Interviewer: The target is a START-like domain-containing protein from Bacteroidota: MRSKYELEYTLNCSPKVLFSRLSTPEGLCEWFADNVIVEGDVFTFHWSKSESKARLITLRENKLVRFEWLDSEEPSTNYFEFRINIEELSGSLALIISDFAEAEEKEDAIFLWDSQISDLKRLLGM

The starting antibody Fv, numbered sequentially along its heavy (H:) and light (L:) chains, is: VH: QVQLQQSGPRLVRPSQTLSLTCAISGDSVSNDAMSWSWIRQSPSRGLEWLGRTRYKSIWDNDYAVSVKSRITVNPDTSRNQFTLQLNSVTPEDTALYYCARELADLLSPAFYFDYWGQGTLVTVSS VL: QSALTQPASVSGSPGQSITISCTGTSSDSKIRSFVSWYQQHPDKAPKVLLYEVSKRLSGVSSRFSGSKSGNTASLTISGLQAEDQADYHCSSFKPGNQMVFGGGTKLTVL

Backbone model:
Amino acid sequence: MRSKYELEYTLNCSPKVLFSRLSTPEGLCEWFADNVIVEGDVFTFHWSKSESKARLITLRENKLVRFEWLDSEEPSTNYFEFRINIEELSGSLALIISDFAEAEEKEDAIFLWDSQISDLKRLLGM
Amino acid sequence: QVQLQQSGPRLVRPSQTLSLTCAISGDSVSNDAMSWSWIRQSPSRGLEWLGRTRYKSIWDNDYAVSVKSRITVNPDTSRNQFTLQLNSVTPEDTALYYCARELADLLSPAFYFDYWGQGTLVTVSS
Amino acid sequence: QSALTQPASVSGSPGQSITISCTGTSSDSKIRSFVSWYQQHPDKAPKVLLYEVSKRLSGVSSRFSGSKSGNTASLTISGLQAEDQADYHCSSFKPGNQMVFGGGTKLTVL
């Protein structure tokens, strides 16, 4: 059974700079996938051994991006989401990632997100 | 057909810099789906990954902790090759050195070296 | 001192099955689904056999299979043949974008 989990990463950049890397084929191609092709609202993400298609479901400028995977049998657990949050007291920017995983896959999924976010941080000069 | 051809001196004196070159045919050093690594092998330590260079929007390098202070891996797009420089060598750096193409697919996931150079035995001795 | 521990040697007779283990040595070197296996004959570069624990590369015999249980990945070679005599290495991707190898296992076919 797939269950929802959330990850939070503190970043040192503006919401606008981060949002462009989360919401555009050019931005996502810099860290998330090897190549990104867009037809309408459908993003095709390419990696060396795999590809996947997702539909851009929700786009709230500088706040939220949600993608729904097109090849899943479980619509309610077949999305991933990036959310940008500014901590009220510190002013720190947080990237919050929502995703789904089976219990036995969750630790590996978190490890892979950590690796991808490490790449994003380097791209942003951190 | 991807092929990796190594060149460089086979004897290096202690305290000098070890320099090796890996020429690529059938692929590009700037292929952003791949990384380009140096690996060495010795009887006492077995196979040891040393470092990589890759192009993903920017050129980026990762180095093994054990050699991080002494190693540089440089791409050369005009010659379609990449080089290893290992400074301040000692007899413990005597090994068979390989270059290799590295596949990393975070979605699959898949992490392996699919094409290797022929190997260069480098001896560090006075 | 390898991040991944393999037995130094294993042996088997033609037609038998053997298993080579690869065990993580620390919390930073836990065996995950990122394990690959390589075969290396004398004087040759390593050749990747399996990735993602159990997925075979194109052209690799189905006699080679992989599995994982807890902190140990295993390579099993069934129907041993003389040509299987070689060194076998496991590898894994770990935190900090590091690739690590096991110490290697020499397989002798008796």

All structures and binding effects here are computed, not measured.

The first substitution is H:leucine 107 to aspartate, in CDR-H3, where the leucine rests against target Trp47. Where does this mutant stand?

Designer: Behind the starting design, our reference, in predicted binding. It has no reliable pose, but a short, negative side chain is probably a poor partner for a tryptophan ring.

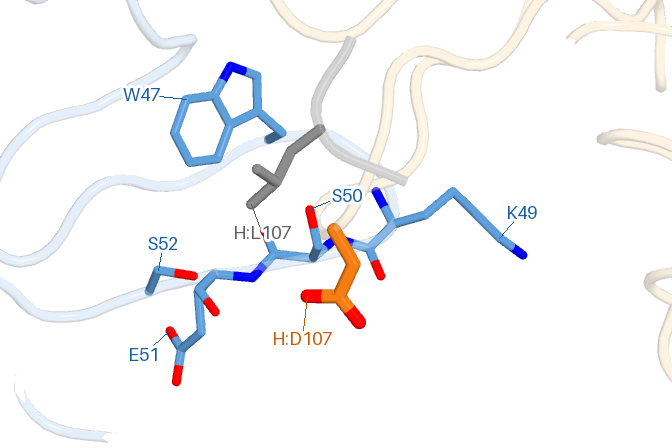
H:leucine 107 to aspartate, overlaid on the reference pose near target Trp47, with the old side chain gray, the new one orange and target residues blue. The close-ups each come from a single predicted structure, whose polar contacts are dashed; a bond that most other predictions lack is treated as absent in the text.

Interviewer: In CDR-L3, L:Asn97 hydrogen-bonds to target Ser115. Is L:asparagine 97 to tyrosine bad news for binding?

Designer: Yes, the prediction is unfavorable. The new contacts are uncertain, though the much longer tyrosine may be unable to reproduce that bond.

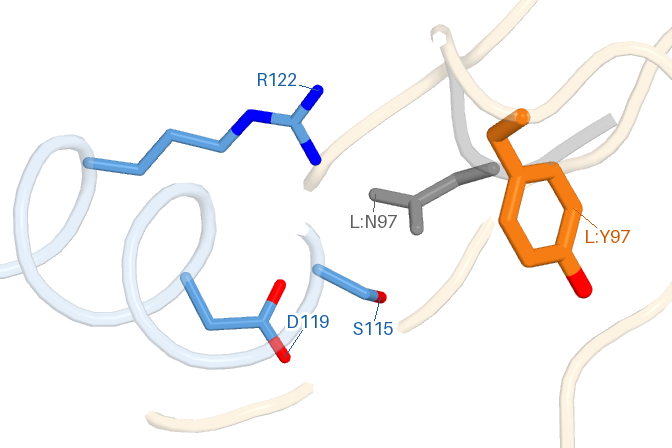
L:asparagine 97 to tyrosine, near target Ser115, Asp119 and Arg122.

Interviewer: L:Phe34, in CDR-L1, lies against target Asp108, Phe111 and Leu112. Does binding get better or worse with L:phenylalanine 34 to methionine?

Designer: Worse, by the prediction, with no dependable pose. Methionine is also hydrophobic, so this helical patch may prefer a broad, rigid ring.

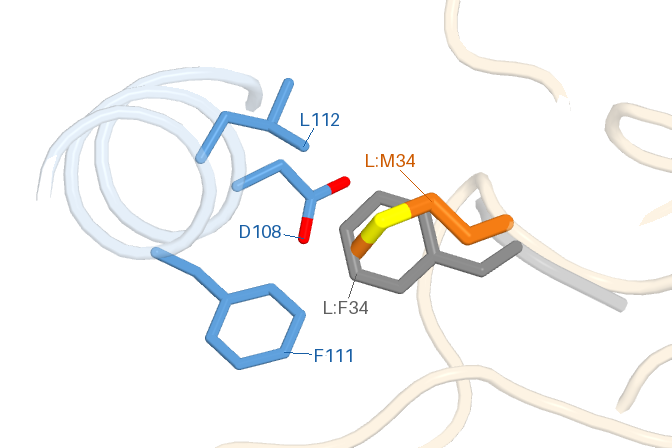
L:phenylalanine 34 to methionine, with target Asp108, Phe111 and Leu112.

Interviewer: H:Ile58, in CDR-H2, only grazes target Arg122. How does H:isoleucine 58 to tyrosine fare?

Designer: About equally in the model. The ring reaches target Leu123, but that contact apparently adds little, and isoleucine stays.

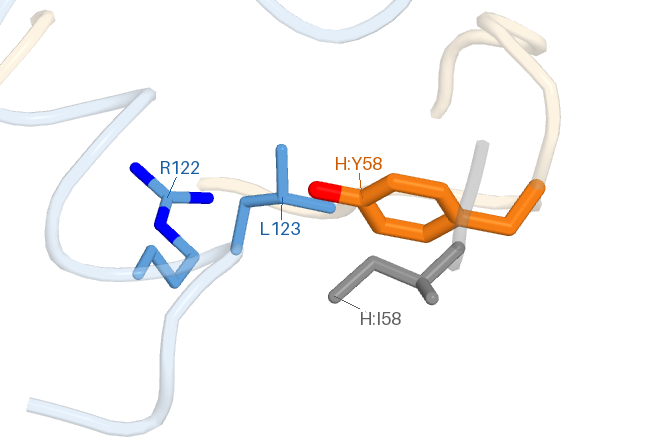
H:isoleucine 58 to tyrosine, beside target Arg122 and Leu123.

Interviewer: Next door, H:Ser57 touches target Glu30. Where does H:serine 57 to tyrosine stand?

Designer: Level with the reference in computed binding, so it is not kept. Tyrosine retains target Glu30 and adds Leu123, again suggesting that touching this leucine is not enough.

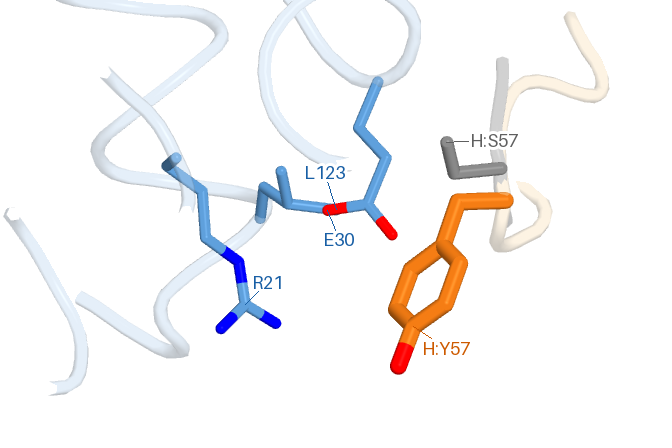
H:serine 57 to tyrosine, near target Arg21, Glu30 and Leu123.

Interviewer: H:Tyr112, in CDR-H3, hydrogen-bonds to target Lys49. Is H:tyrosine 112 to valine bad news?

Designer: Yes, binding is expected to weaken. The mutant's placement is uncertain, but valine lacks both the hydroxyl and the reach that probably hold the lysine.

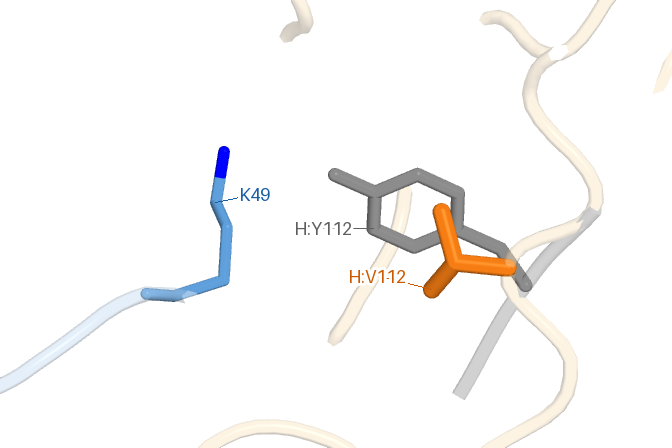
H:tyrosine 112 to valine, overlaid on the reference pose beside target Lys49.

Interviewer: H:Lys56, in CDR-H2, forms a salt bridge with target Asp34, bonds to the backbone of target Cys29 and Ala33, and touches Glu30 and Trp31 between them. Is binding better or worse with H:lysine 56 to glutamate?

Designer: Most likely worse, as modelled, and no trustworthy pose emerges. Glutamate would presumably repel the aspartate, and it cannot donate hydrogen bonds to backbone carbonyls.

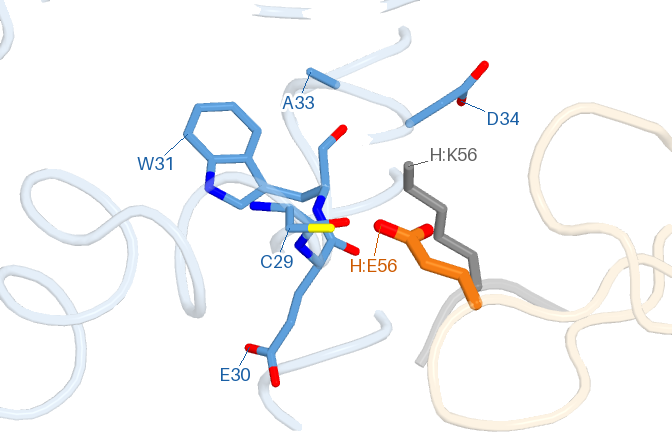
H:lysine 56 to glutamate, overlaid on the reference pose near target Cys29, Ala33 and Asp34.

Interviewer: In CDR-H1, the backbone of H:Ala33 hydrogen-bonds to target Ser48. How does H:alanine 33 to histidine fare?

Designer: It is predicted to fare worse. Its contacts are unresolved, but a bulky ring could prevent the close approach that the backbone bond needs.

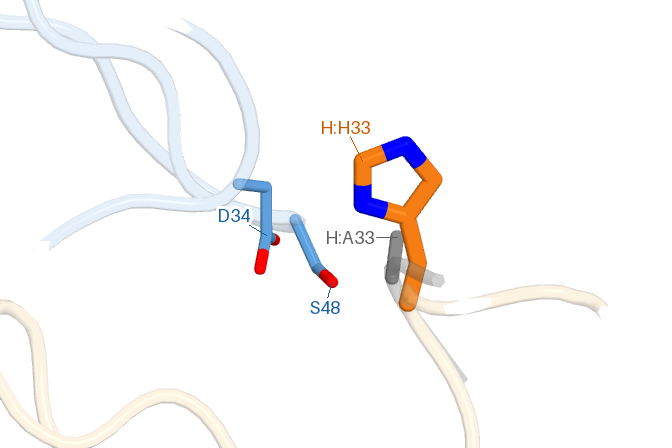
H:alanine 33 to histidine, near target Asp34 and Ser48.

Interviewer: Back at the leucine resting on target Trp47, where does H:leucine 107 to arginine stand?

Designer: Far ahead in predicted binding, and it becomes the reference. Arginine lies against both target Trp47 and Trp69, two strand residues. Its length and positive charge probably suit their electron-rich rings, which would also explain why the short, negative aspartate falls behind.

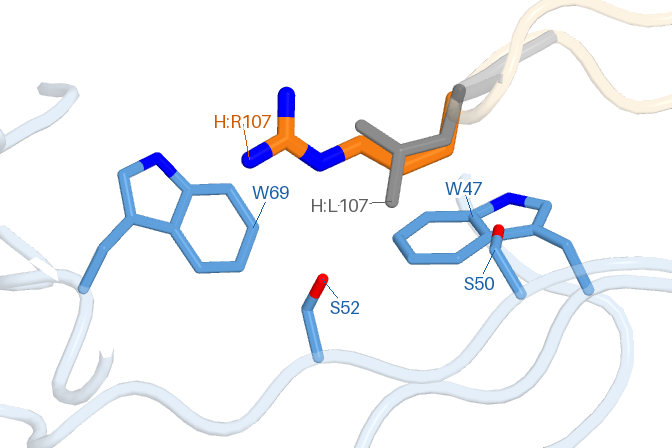
H:leucine 107 to arginine, with target Trp47, Ser52 and Trp69.

Interviewer: In the same loop, H:Leu103 sits against target Ser48 and Lys49. Is H:leucine 103 to methionine bad news?

Designer: Yes, computed binding drops. Methionine keeps both contacts, and H:Ala110 gains one with target Lys49, so the contacts do not explain the loss.

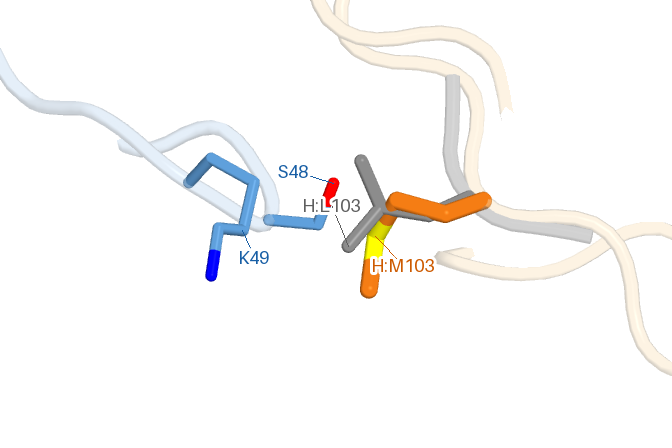
H:leucine 103 to methionine, beside target Ser48 and Lys49.

Interviewer: H:Leu106, also in CDR-H3, touches target Gln116. Does binding get better or worse with H:leucine 106 to histidine?

Designer: Most likely neither, says the prediction, so leucine stays. Histidine contacts target Leu112 and Gln116 and hydrogen-bonds to Ser115 on that helix. The cost of burying a polar ring may cancel the gain.

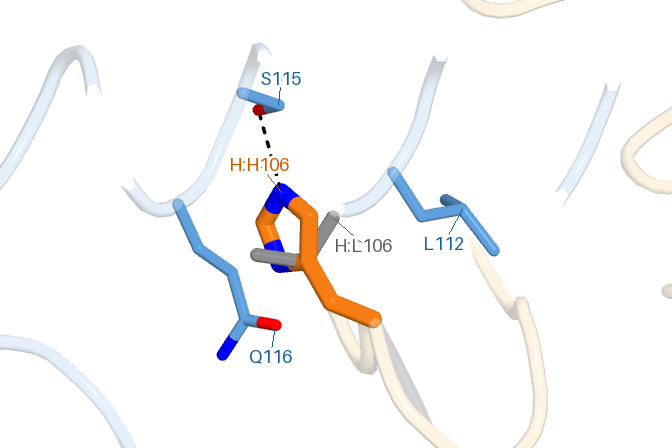
H:leucine 106 to histidine, with target Leu112, Ser115 and Gln116.

Interviewer: H:Asp105 nestles against target Trp47 and Lys49, hydrogen-bonding to the backbone of target Lys49 and Ser50 and to that serine's side chain. How does H:aspartate 105 to lysine fare?

Designer: Far worse in the model, without a reliable pose. The compact carboxylate probably anchors this turn of the target by accepting hydrogen bonds. Lysine cannot do that, and would bring positive charge near target Lys49.

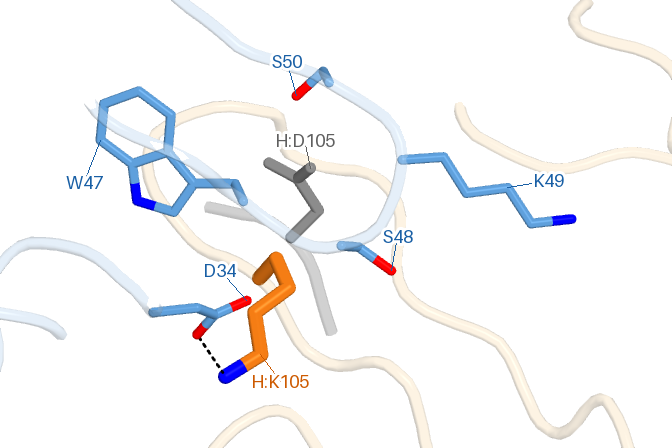
H:aspartate 105 to lysine, near target Trp47, Lys49 and Ser50.

Interviewer: Returning to the leucine against target Ser48 and Lys49, where does H:leucine 103 to aspartate stand?

Designer: Far behind the reference in predicted binding, with its placement uncertain. A nearby lysine does not guarantee a useful salt bridge. Since methionine also loses ground, this position seems to need both leucine's nonpolar surface and its branched shape.

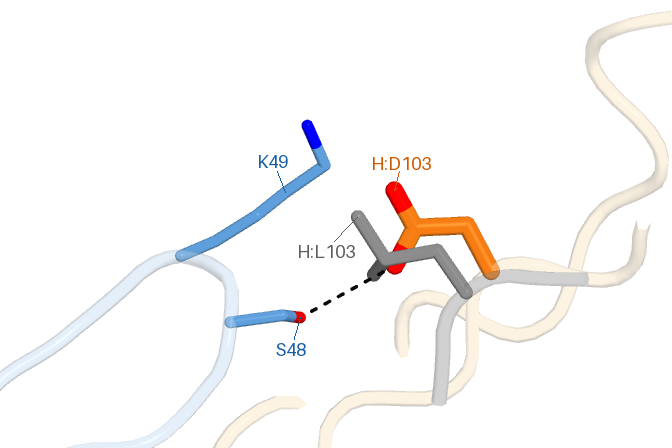
H:leucine 103 to aspartate, beside target Ser48 and Lys49.

Interviewer: In CDR-H2, H:Asp60 leans on target Arg122 and forms a salt bridge with it. Is H:aspartate 60 to phenylalanine bad news?

Designer: No, it is good news for predicted binding, and this mutant becomes the reference. The ring covers target Asp119 and Arg122. H:Ile58 now meets target Leu123, and the H:Asn61 backbone bonds to target Arg122. Meanwhile, H:Leu106 trades target Gln116 for Leu112, and H:Lys56 loses its bond to the target Ala33 backbone. A broad ring against the helix may be worth more than the salt bridge, particularly with H:Asp62 available to pair with the same arginine.

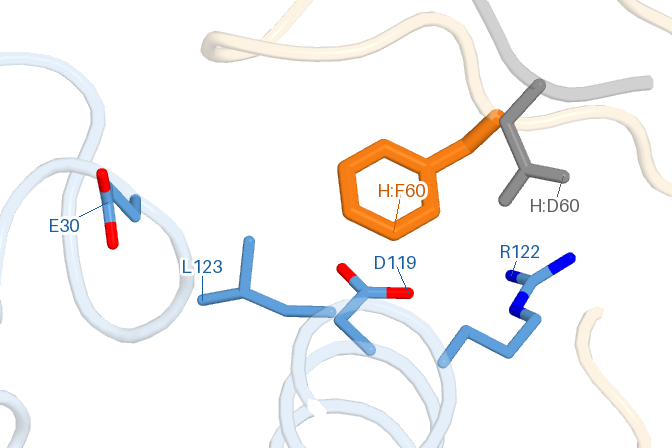
H:aspartate 60 to phenylalanine, with target Asp119, Arg122 and Leu123.

Interviewer: With H:Leu106 now on target Leu112, does binding get better or worse with H:leucine 106 to tyrosine?

Designer: Better, as computed, and the substitution is carried forward. Tyrosine spans target Leu112, Ser115 and Gln116 and hydrogen-bonds to the serine. Histidine bonds to it too without benefit, so the larger ring's fit may be what matters, although the two mutants start from different references.

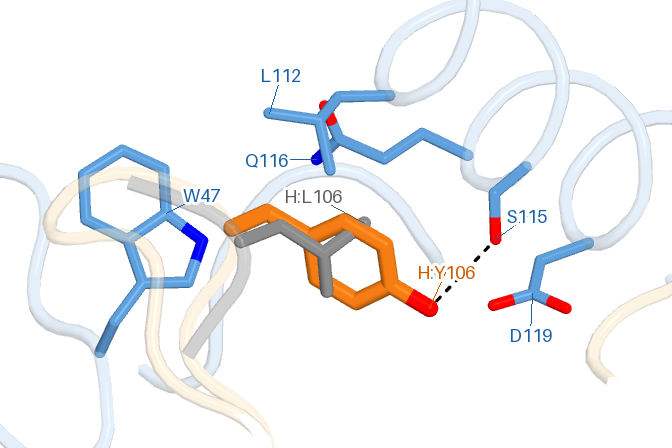
H:leucine 106 to tyrosine, near target Leu112, Ser115 and Gln116.

Interviewer: L:Lys94, in CDR-L3, just brushes target Phe111. How does L:lysine 94 to glutamine fare?

Designer: About equally in the prediction, so lysine stays. Glutamine is just as peripheral, which probably explains the tolerance. Elsewhere, H:Lys56 gains contact with target Trp31, while H:Ala33 loses its backbone bond to target Ser48.

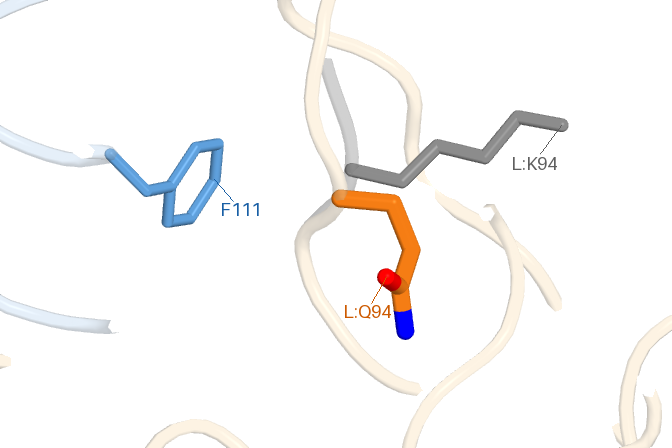
L:lysine 94 to glutamine, beside target Phe111.

Interviewer: Which design is best overall?

Designer: The one combining H:Phe60, H:Tyr106 and H:Arg107. Its interface is confidently modelled, and it is predicted to bind far better than the start: VH: QVQLQQSGPRLVRPSQTLSLTCAISGDSVSNDAMSWSWIRQSPSRGLEWLGRTRYKSIWFNDYAVSVKSRITVNPDTSRNQFTLQLNSVTPEDTALYYCARELADYRSPAFYFDYWGQGTLVTVSS VL: QSALTQPASVSGSPGQSITISCTGTSSDSKIRSFVSWYQQHPDKAPKVLLYEVSKRLSGVSSRFSGSKSGNTASLTISGLQAEDQADYHCSSFKPGNQMVFGGGTKLTVL

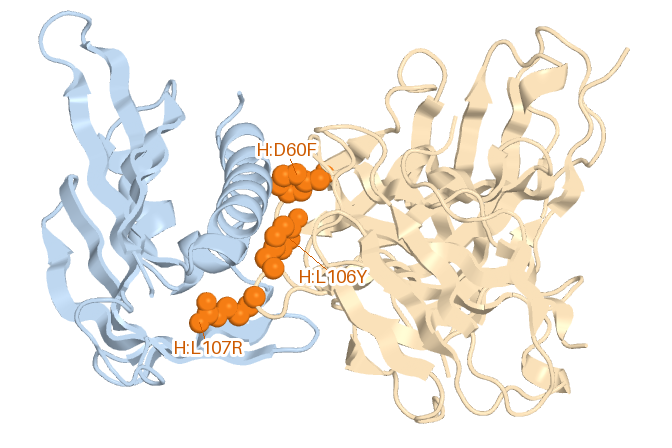
The final complex, with the target pale blue, the binder pale orange and the side chains that differ from the start as orange spheres.

Interviewer: What does this target want from a binder?

Designer: The predictions favor a CDR-H3 that engages both strands and helix. That means long, positive H:Arg107 against target Trp47 and Trp69, also bonding to target Ser52, and aromatic H:Tyr106 along target Leu112, Ser115 and Gln116. Around the target's Lys49 loop, they favor H:Asp105 as a hydrogen-bond acceptor, branched H:Leu103, hydroxyl-bearing H:Tyr112 and small H:Ala33.

In CDR-H2, they favor positive H:Lys56 by target Asp34 and aromatic H:Phe60 over target Asp119 and Arg122. In the light chain, they prefer the ring of L:Phe34 against target Phe111 and Leu112, and compact, polar L:Asn97 at target Ser115.

They argue against aspartate at H:103 or H:107, charge reversal at H:56 or H:105, added bulk at H:33 or L:97, methionine at H:103 or L:34, and valine at H:112. Extra contacts alone, such as tyrosines reaching target Leu123, need not improve predicted binding.